# Minibinder design against a DUF6922 domain

The target is a DUF6922 domain-containing protein from Chloroflexota, and the sequence may represent just one of its domains.

Target sequence: MNDENRLPKSAYRYFWEIDPAQLDVSAHPRYVIERLLEYGDFPELRWLFRRFPREQIVDTLKRSRQLSRRRAAFWALYFDVPSHSVRCLQKPFHQQRDAIWPY

Starting binder sequence: NEEEEERKELAKLAIEEIEEMMKSLNDEERKYAKELKEVIEEYIKKGSKEALAKALVKIPKKILEQ

Predicted structure:
């Protein structure tokens, strides 16, 4: 039984691009982690923390470009990571526009 | 300073997310979420990260890592 390679059914609603019942979780870990960090309620988040090492979840948080600022802020505090190490909390477009704009 | 103001902004955003999450929590989970929110609010006022770090380890484990 490969239950740990399949999403819990309560998470299916968050994976609209594919058939979530057929998703191989071990083959697409960043996609799964990223989507659940953004959209998961506590049952899906509990599954996420049981399924993946904390270090892998933190690495995904830092590298993701798909998280809302609000969710990324919560996770940065949760994991005690500096905001400048989290791509979704960096302000490159505002700072780039301001730097370009003033000249 | 700019780092302190950014940390306060991010903490405010985290409080907003916790409030949204509380809508789907049972009574026991909501109690822990309220406690976490209070610790974050104290961090914003006083800047002490020690209490925040302890709460962020202990409280979410009771919700997320059971």
């Amino acid at each position: 039984m490969n239950d740990e390679n399949r999403l819990p059914k309560s998470a299916y609603r968050y994976f609209w691009e594919i058939d979530p019942a057929q998703l191989d979780v071990s083959a697409h870990p960043r996609y799964v982690i990223e989507r659940l960090l953004e959209y998961g309620d506590f049952p899906e988040l509990r599954w996420l923390f049981r399924r993946f090492p904390r270090e892998q979840i933190v690495d995904t948080l830092k590298r993701s470009r798909q998280l809302s600022r609000r969710r990324a802020a919560f996770w940065a505090l949760y994991f005690d990571v500096p905001s400048h190490s989290v791509r979704c909390l960096q302000k490159p477009f505002h700072q780039q526009r301001d730097a370009i704009w003033p000249y | 300073n700019e780092e302190e103001e950014e940390r306060k902004e991010l903490a405010k955003l985290a409080i907003e997310e916790i409030e949204e999450m509380m809508k789907s929590l049972n009574d026991e989970e909501r109690k822990y979420a309220k406690e976490l929110k209070e610790v974050i609010e104290e961090y914003i006022k006083k800047g002490s990260k020690e209490a925040l770090a302890k709460a962020l380890v202990k409280i979410p484990k009771k919700i997320l890592e059971q």

The site is mostly helical. It combines the target's hydrophobic F42, F49, F74, L77 and Y78 with charged residues such as R46, R54, R70, R71 and D80. The binder has 66 residues in three helices.

All structures and binding changes here are computed, not measured. Each design mutates the reference, meaning the best binder so far, and is compared with it.

## L10→N, E20→D and L64→E

The binder's L10, in helix 1, rests against target A73 and L89, while its E20 only grazes target R70. Its L64, in helix 3, lies among target F42, L45, F49 and Y78. This trio is worth a look, because it is predicted to impair binding. No reliable placement emerges. Making two hydrophobic contact residues polar is a plausible cause, but the three effects cannot be separated.

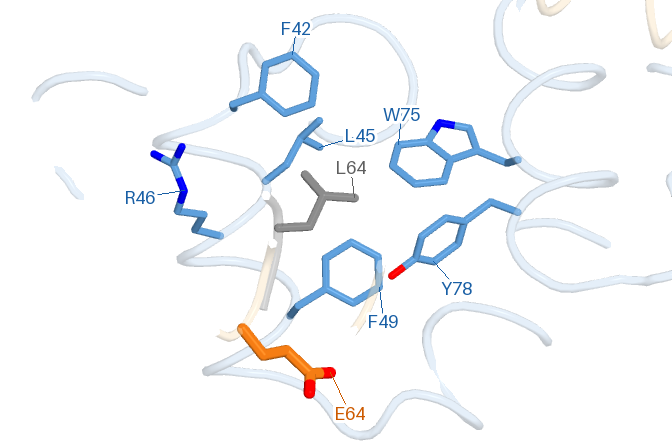
L64→E laid onto the earlier pose near target F42, L45, F49 and Y78, with the old side chain gray, the new one orange and target residues blue. The close-ups each come from a single predicted structure, whose polar contacts are dashed; only those that persist from model to model count as bonds in the text.

## E6→K

The binder's E6, in helix 1, hydrogen-bonds to target S83. Carrying E6→K, the binder is predicted to underperform the reference. Its position on the target becomes uncertain. Lysine cannot accept a hydrogen bond as glutamate does, which may matter in this starting context.

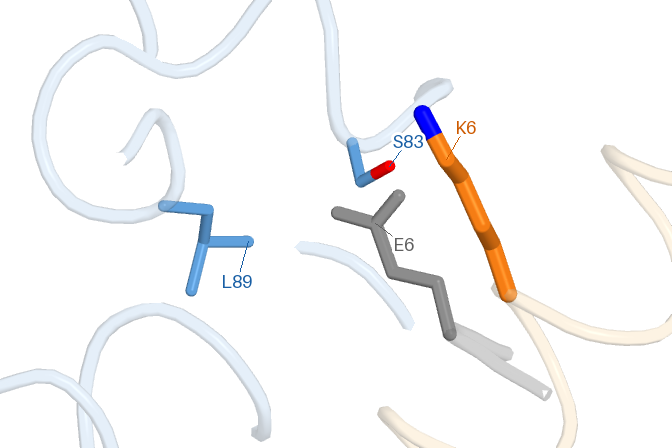
E6→K with target S83 and L89.

## P60→A

The binder's P60 sits within helix 3, against target Y78. The short version for P60→A: much better predicted binding. A60 touches target F74, and binder V57 and K61 gain contact with target Y78, although binder K49 loses its salt bridge to target D80. Proline lacks the backbone NH that a helix needs, so alanine probably lets helix 3 seat more comfortably. This design becomes the reference.

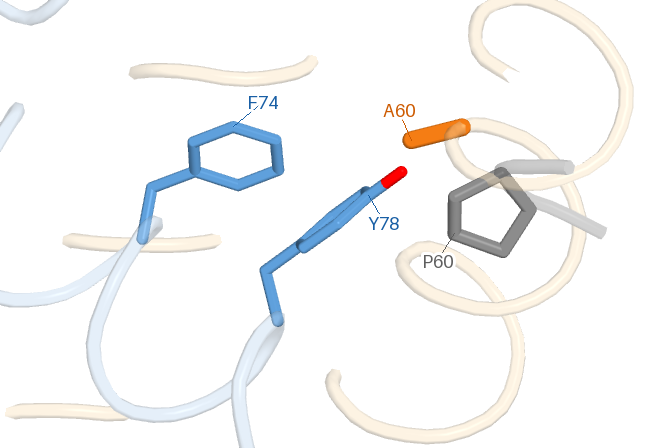
P60→A with target F74 and Y78.

## E2→T

Near the start of helix 1, the binder's E2 brushes target K91. E2→T is worth a look, because it is predicted to leave binding about where it was. T2 makes the same marginal contact, and binder L10 slips off target L89. The position seems too peripheral to matter much, and the reference stands.

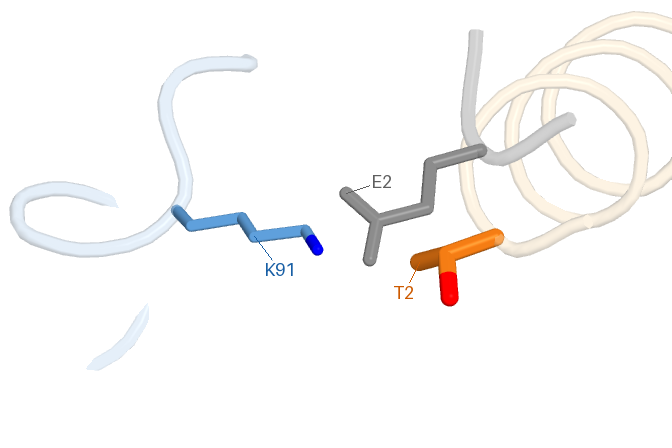
E2→T with target K91.

## L64→E

In the reference, binder L64 nestles among target F42, L45, F49, W75 and Y78. With L64→E alone, the binder is predicted to fall far short of the reference. The complex has no dependable pose. A carboxylate in this hydrophobic pocket would have to shed water with little compensation. This mutation could also account for the first design's result.

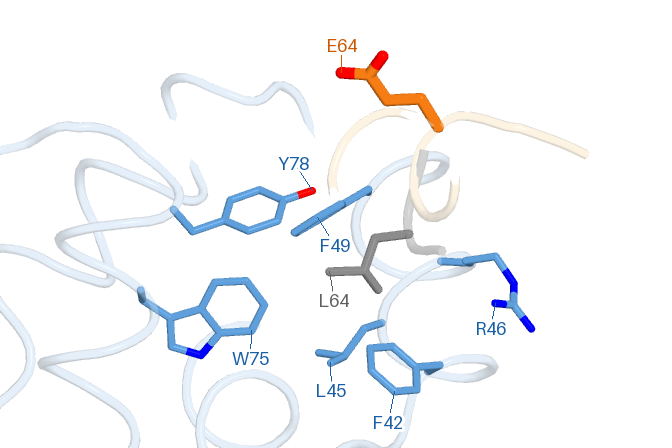
L64→E laid onto the earlier pose, with target F42, L45, F49, W75 and Y78.

## E16→H, E17→W and V57→E

In the binder's helix 1, E16 skims target R70, while E17 forms salt bridges with target R70 and R71 and touches F74. Binder V57, in helix 3, meets target F74, L77 and Y78. The short version for these three: much worse predicted binding. No trustworthy arrangement is found. Removing the salt bridges and putting a charge against hydrophobic residues are both plausible causes.

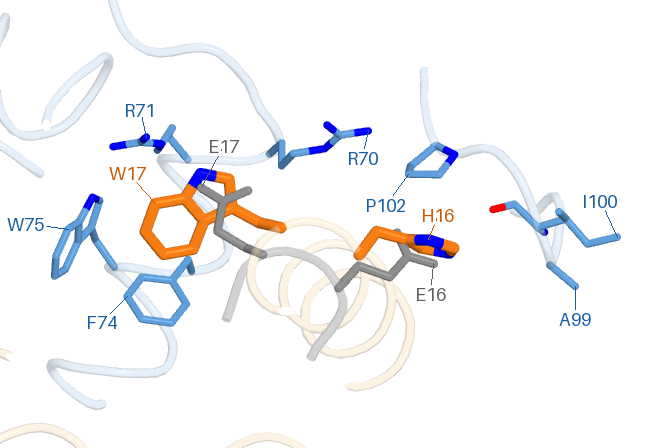
E17→W and E16→H with target residues including R70, R71, F74 and W75.

## E29→D

The binder's E29, in helix 2, forms a salt bridge with target R46. E29→D is worth a look, because it is predicted to improve binding. D29 keeps the bridge and also touches target F42. Binder A33 reaches F42 too, and binder R7 pairs with target D80, while binder E17 and M21 lose contact with target F74. The shorter acid may draw helix 2 closer. D29 is carried forward.

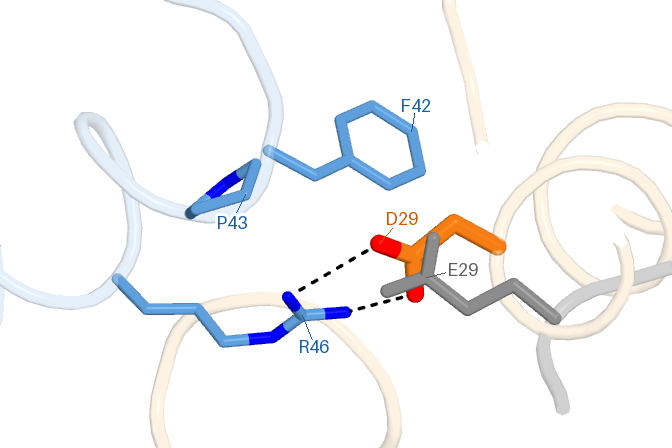
E29→D with target F42, P43 and R46.

## R7→E

The binder's R7, in helix 1, now has that salt bridge to target D80. Carrying R7→E, the binder is predicted to underperform the reference by a wide margin. E7 finds no lasting partner, and binder E6 loses its hydrogen bond to target S83. In this pose, the reversal probably trades attraction to D80 for repulsion.

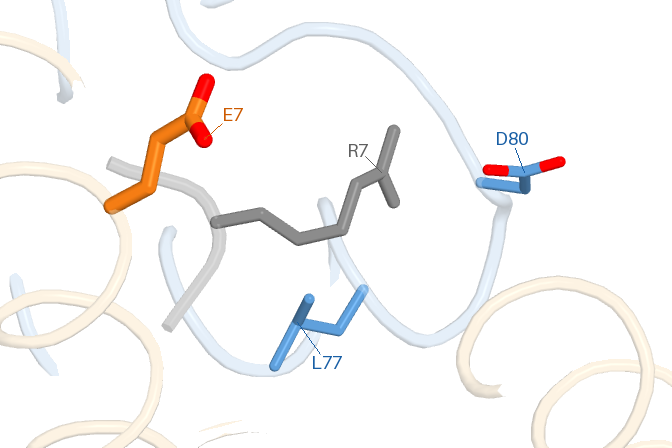
R7→E with target L77 and D80.

## A60→S

In helix 3 of the reference, A60 lies against target Y78. The short version for A60→S: little predicted change in binding. S60 keeps the contact, and binder L64 picks up target L45. Serine is also small and has a backbone NH, which may be all this position needs. Alanine stays.

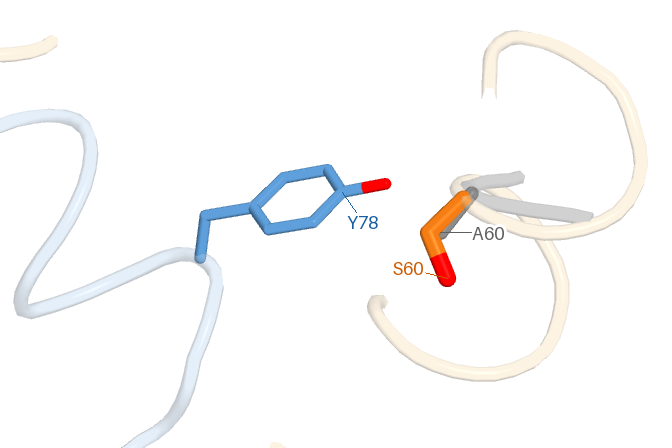
A60→S with target Y78.

## L10→K and A60→P

Binder L10 contacts target A73 and L89, and binder A60 contacts target Y78. This pair is worth a look, because it is predicted to impair binding severely. Both new residues keep those contacts, and K10 adds a hydrogen bond to the backbone of target V81, while binder E6 loses its bond to target S83. The earlier result at position 60 makes proline a suspect, but lysine may contribute.

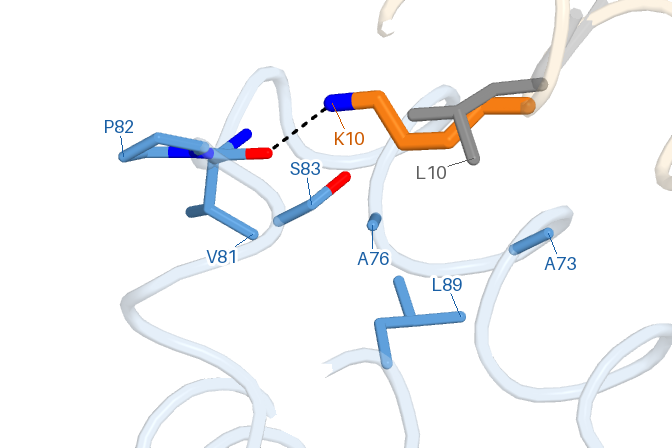
L10→K with target A73, V81, S83 and L89.

## L10→W

Here binder L10, beside target A73 and L89, changes alone. With L10→W, the binder is predicted to bind far less well than the reference. W10 extends to target R69 and S83, hydrogen-bonding to the latter. However, binder E6 parts from target S83, binder R7 from target D80, and binder D29 from target F42. The bulky ring seems to gain local contact by dislodging other parts of the interface.

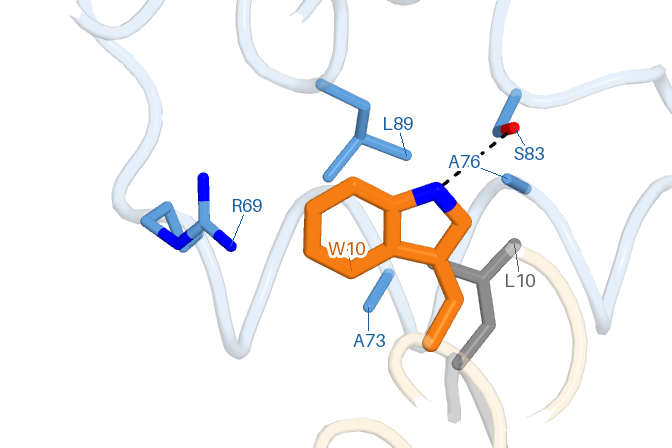
L10→W with target R69, A73, S83 and L89.

## Y32→D and L36→F

In the binder's helix 2, Y32 lightly touches target F42 and R46, and L36 rests against target F74. The short version for Y32→D with L36→F: better predicted binding. D32 contacts target F42 and forms a salt bridge with R46, while F36 spans target F42, F74 and Y78. Charge pairing and fuller aromatic packing could each help, and neither is tested alone. Both mutations enter the reference.

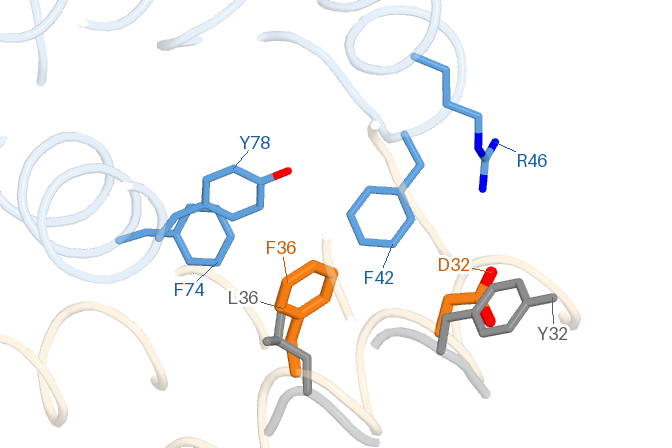
L36→F and Y32→D with target F42, R46, F74 and Y78.

## A51→K

The binder's A51, in helix 3, has no persistent contact with the target. A51→K is worth a look, because it is not expected to move binding appreciably. K51 also stays clear of the target, which probably explains the indifference. The reference is unchanged.

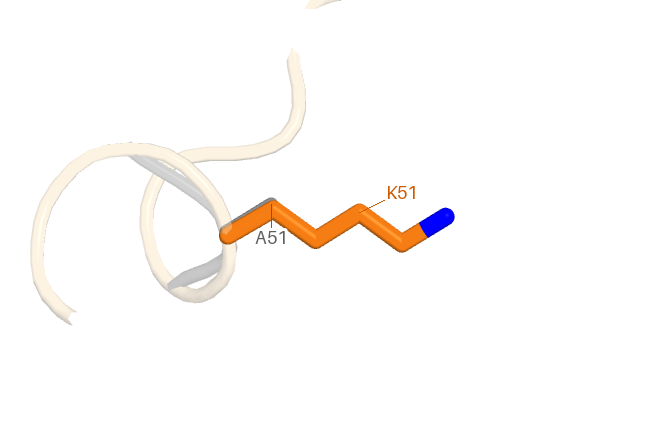
A51→K, with no target residue close enough to be drawn.

## E17→R

The binder's E17, in helix 1, lies against target R70 and R71 and forms salt bridges with both. Carrying E17→R, the binder is predicted to trail the reference badly. The pose shifts: R17 pairs with target D41 and touches Y103, while binder L10 leaves target A73 and L89. Repulsion from the two arginines likely displaces the binder, and the new salt bridge appears to be a poor substitute.

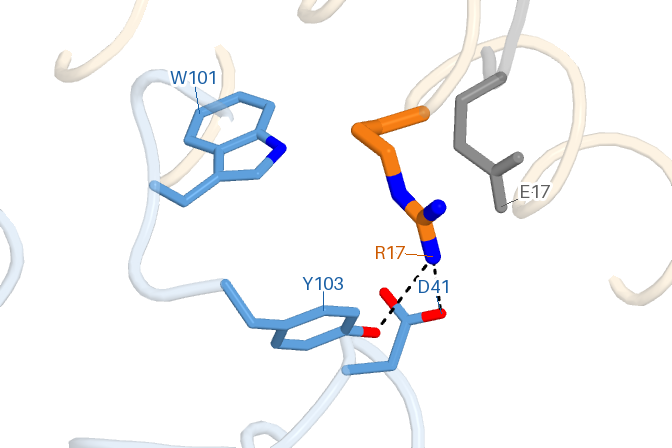
E17→R with the old binder laid onto the new pose, showing target D41, W101 and Y103.

## R7→E, L10→T and A33→M

By now binder R7 only grazes target L77, with no bridge to D80. Binder L10 meets target A73 and L89, and binder A33, in helix 2, meets target F42. The short version for this combination: better predicted binding.

E7 hydrogen-bonds to the backbone and side chain of target S83, while binder E6 loses its bond there. T10 also bonds to S83 and touches target A73 and L77, and M33 reaches both target F42 and F74. R7→E may fare differently this time because it has no salt bridge to break and a smaller neighbor at position 10. No single mutation can take the credit, and all three are carried forward.

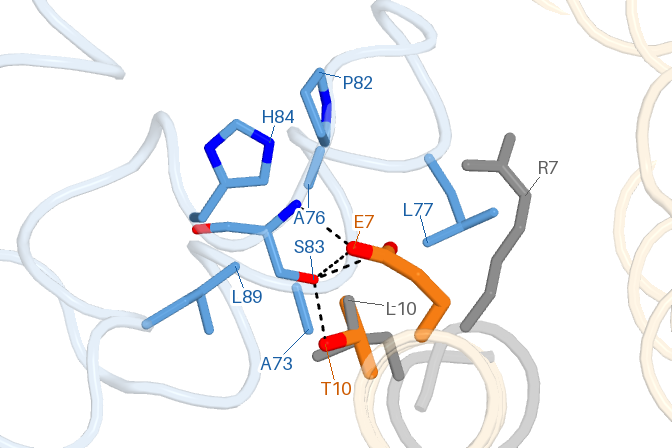
L10→T and R7→E with target A73, L77, S83 and L89.

## L25→Y and A60→M

Binder L25, in the loop after helix 1, touches target F42. Binder A60 lies against target Y78, with a backbone hydrogen bond to it. This pair is worth a look, because it is predicted to weaken binding. Y25 stays on F42, but M60 exchanges Y78 for target F42 and F74, and binder D29 loses its salt bridge to target R46. Crowding around F42 is a reasonable guess, and either larger residue could cause it.

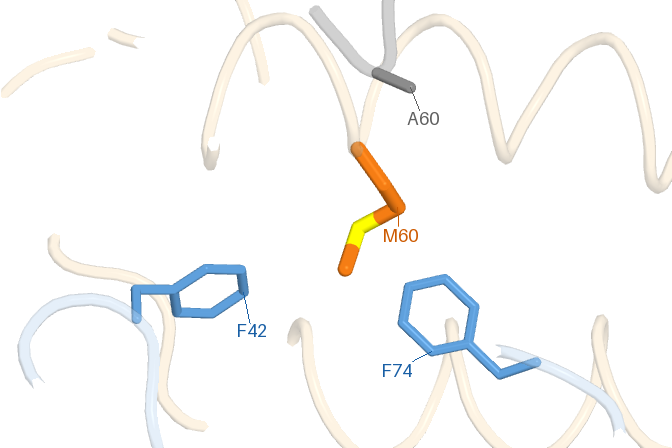
A60→M with the old binder laid onto the new pose, showing target F42 and F74.

## K61→I

The binder's K61, in helix 3, sits near the similarly charged target R54. With K61→I, the binder is predicted to roughly match the reference. I61 removes the like-charge pairing but makes only glancing contact with target Y78. A flexible lysine may pay little for that proximity, and K61 is retained.

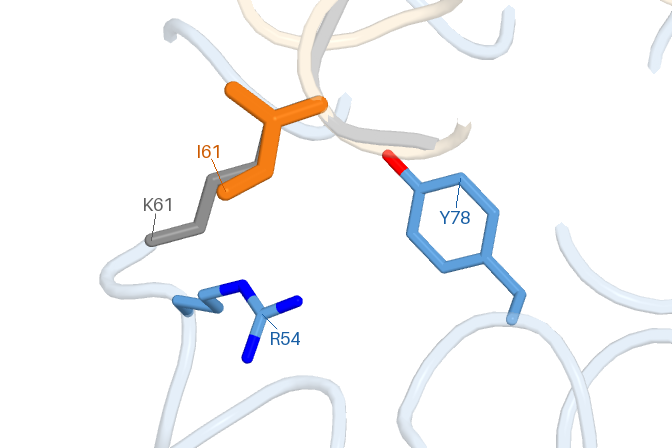
K61→I with target R54 and Y78.

## E6→K and E16→D

In helix 1, binder E6 now only brushes target S83 and K91, and binder E16 skims target R70. The short version for E6→K with E16→D: about the same predicted binding. K6 rests against S83, and D16 makes a backbone hydrogen bond with R70. E6→K may be tolerated now because binder E7 and T10 supply the bonds to S83, though an offsetting effect of D16 is possible. Neither mutation is kept.

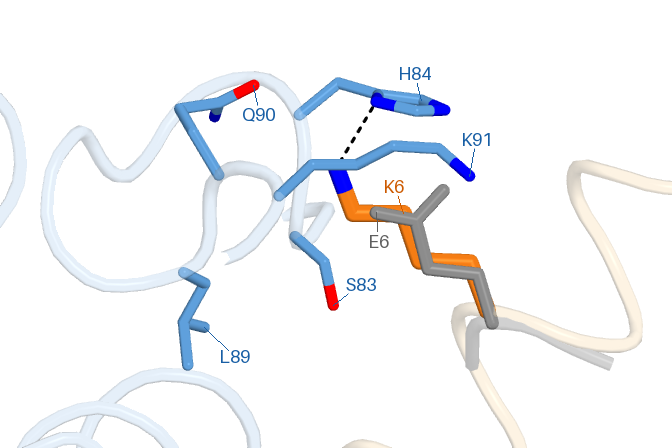
E6→K with target S83, H84, L89 and K91.

## The final binder and what the predictions favor

The best design carries R7→E, L10→T, E29→D, Y32→D, A33→M, L36→F and P60→A. Its modelled interface is confident, and it is predicted to bind far better than the starting binder.

Final binder sequence: NEEEEEEKETAKLAIEEIEEMMKSLNDEDRKDMKEFKEVIEEYIKKGSKEALAKALVKIAKKILEQ

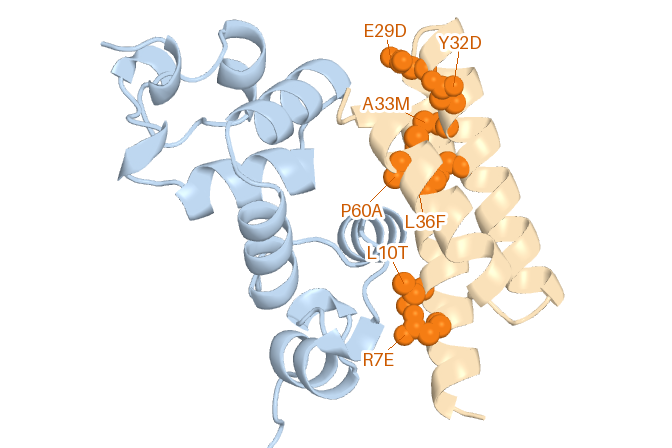
The whole final complex, with the target pale blue, the binder pale orange and side chains that differ from the start as orange spheres.

The predictions favor a hydrophobic center. Binder L64 fills the pocket formed by target F42, L45, F49, W75 and Y78, while binder M33 and F36 together cover target F42, F74, L77 and Y78, though neither is tested alone. Binder position 60 does well with a small residue that allows a regular helix, either alanine or serine.

Around that center, the predictions favor acids facing the target's arginines: binder E17 at R70 and R71, and binder D29 at R46. Binder E65 also pairs with target R54, but is never varied. Binder D32 is less certain, since its bridge to R46 is not among the final contacts. Near target S83, hydrogen-bonding side chains such as binder E7 and T10 fit as part of a combination, whereas E7 alone fares poorly when it replaces a bridge to target D80.

On the binder, the predictions argue against an acid at 64, arginine at 17, proline at 60 and tryptophan at 10. The substitutions tried at 2, 51 and 61 make little predicted difference.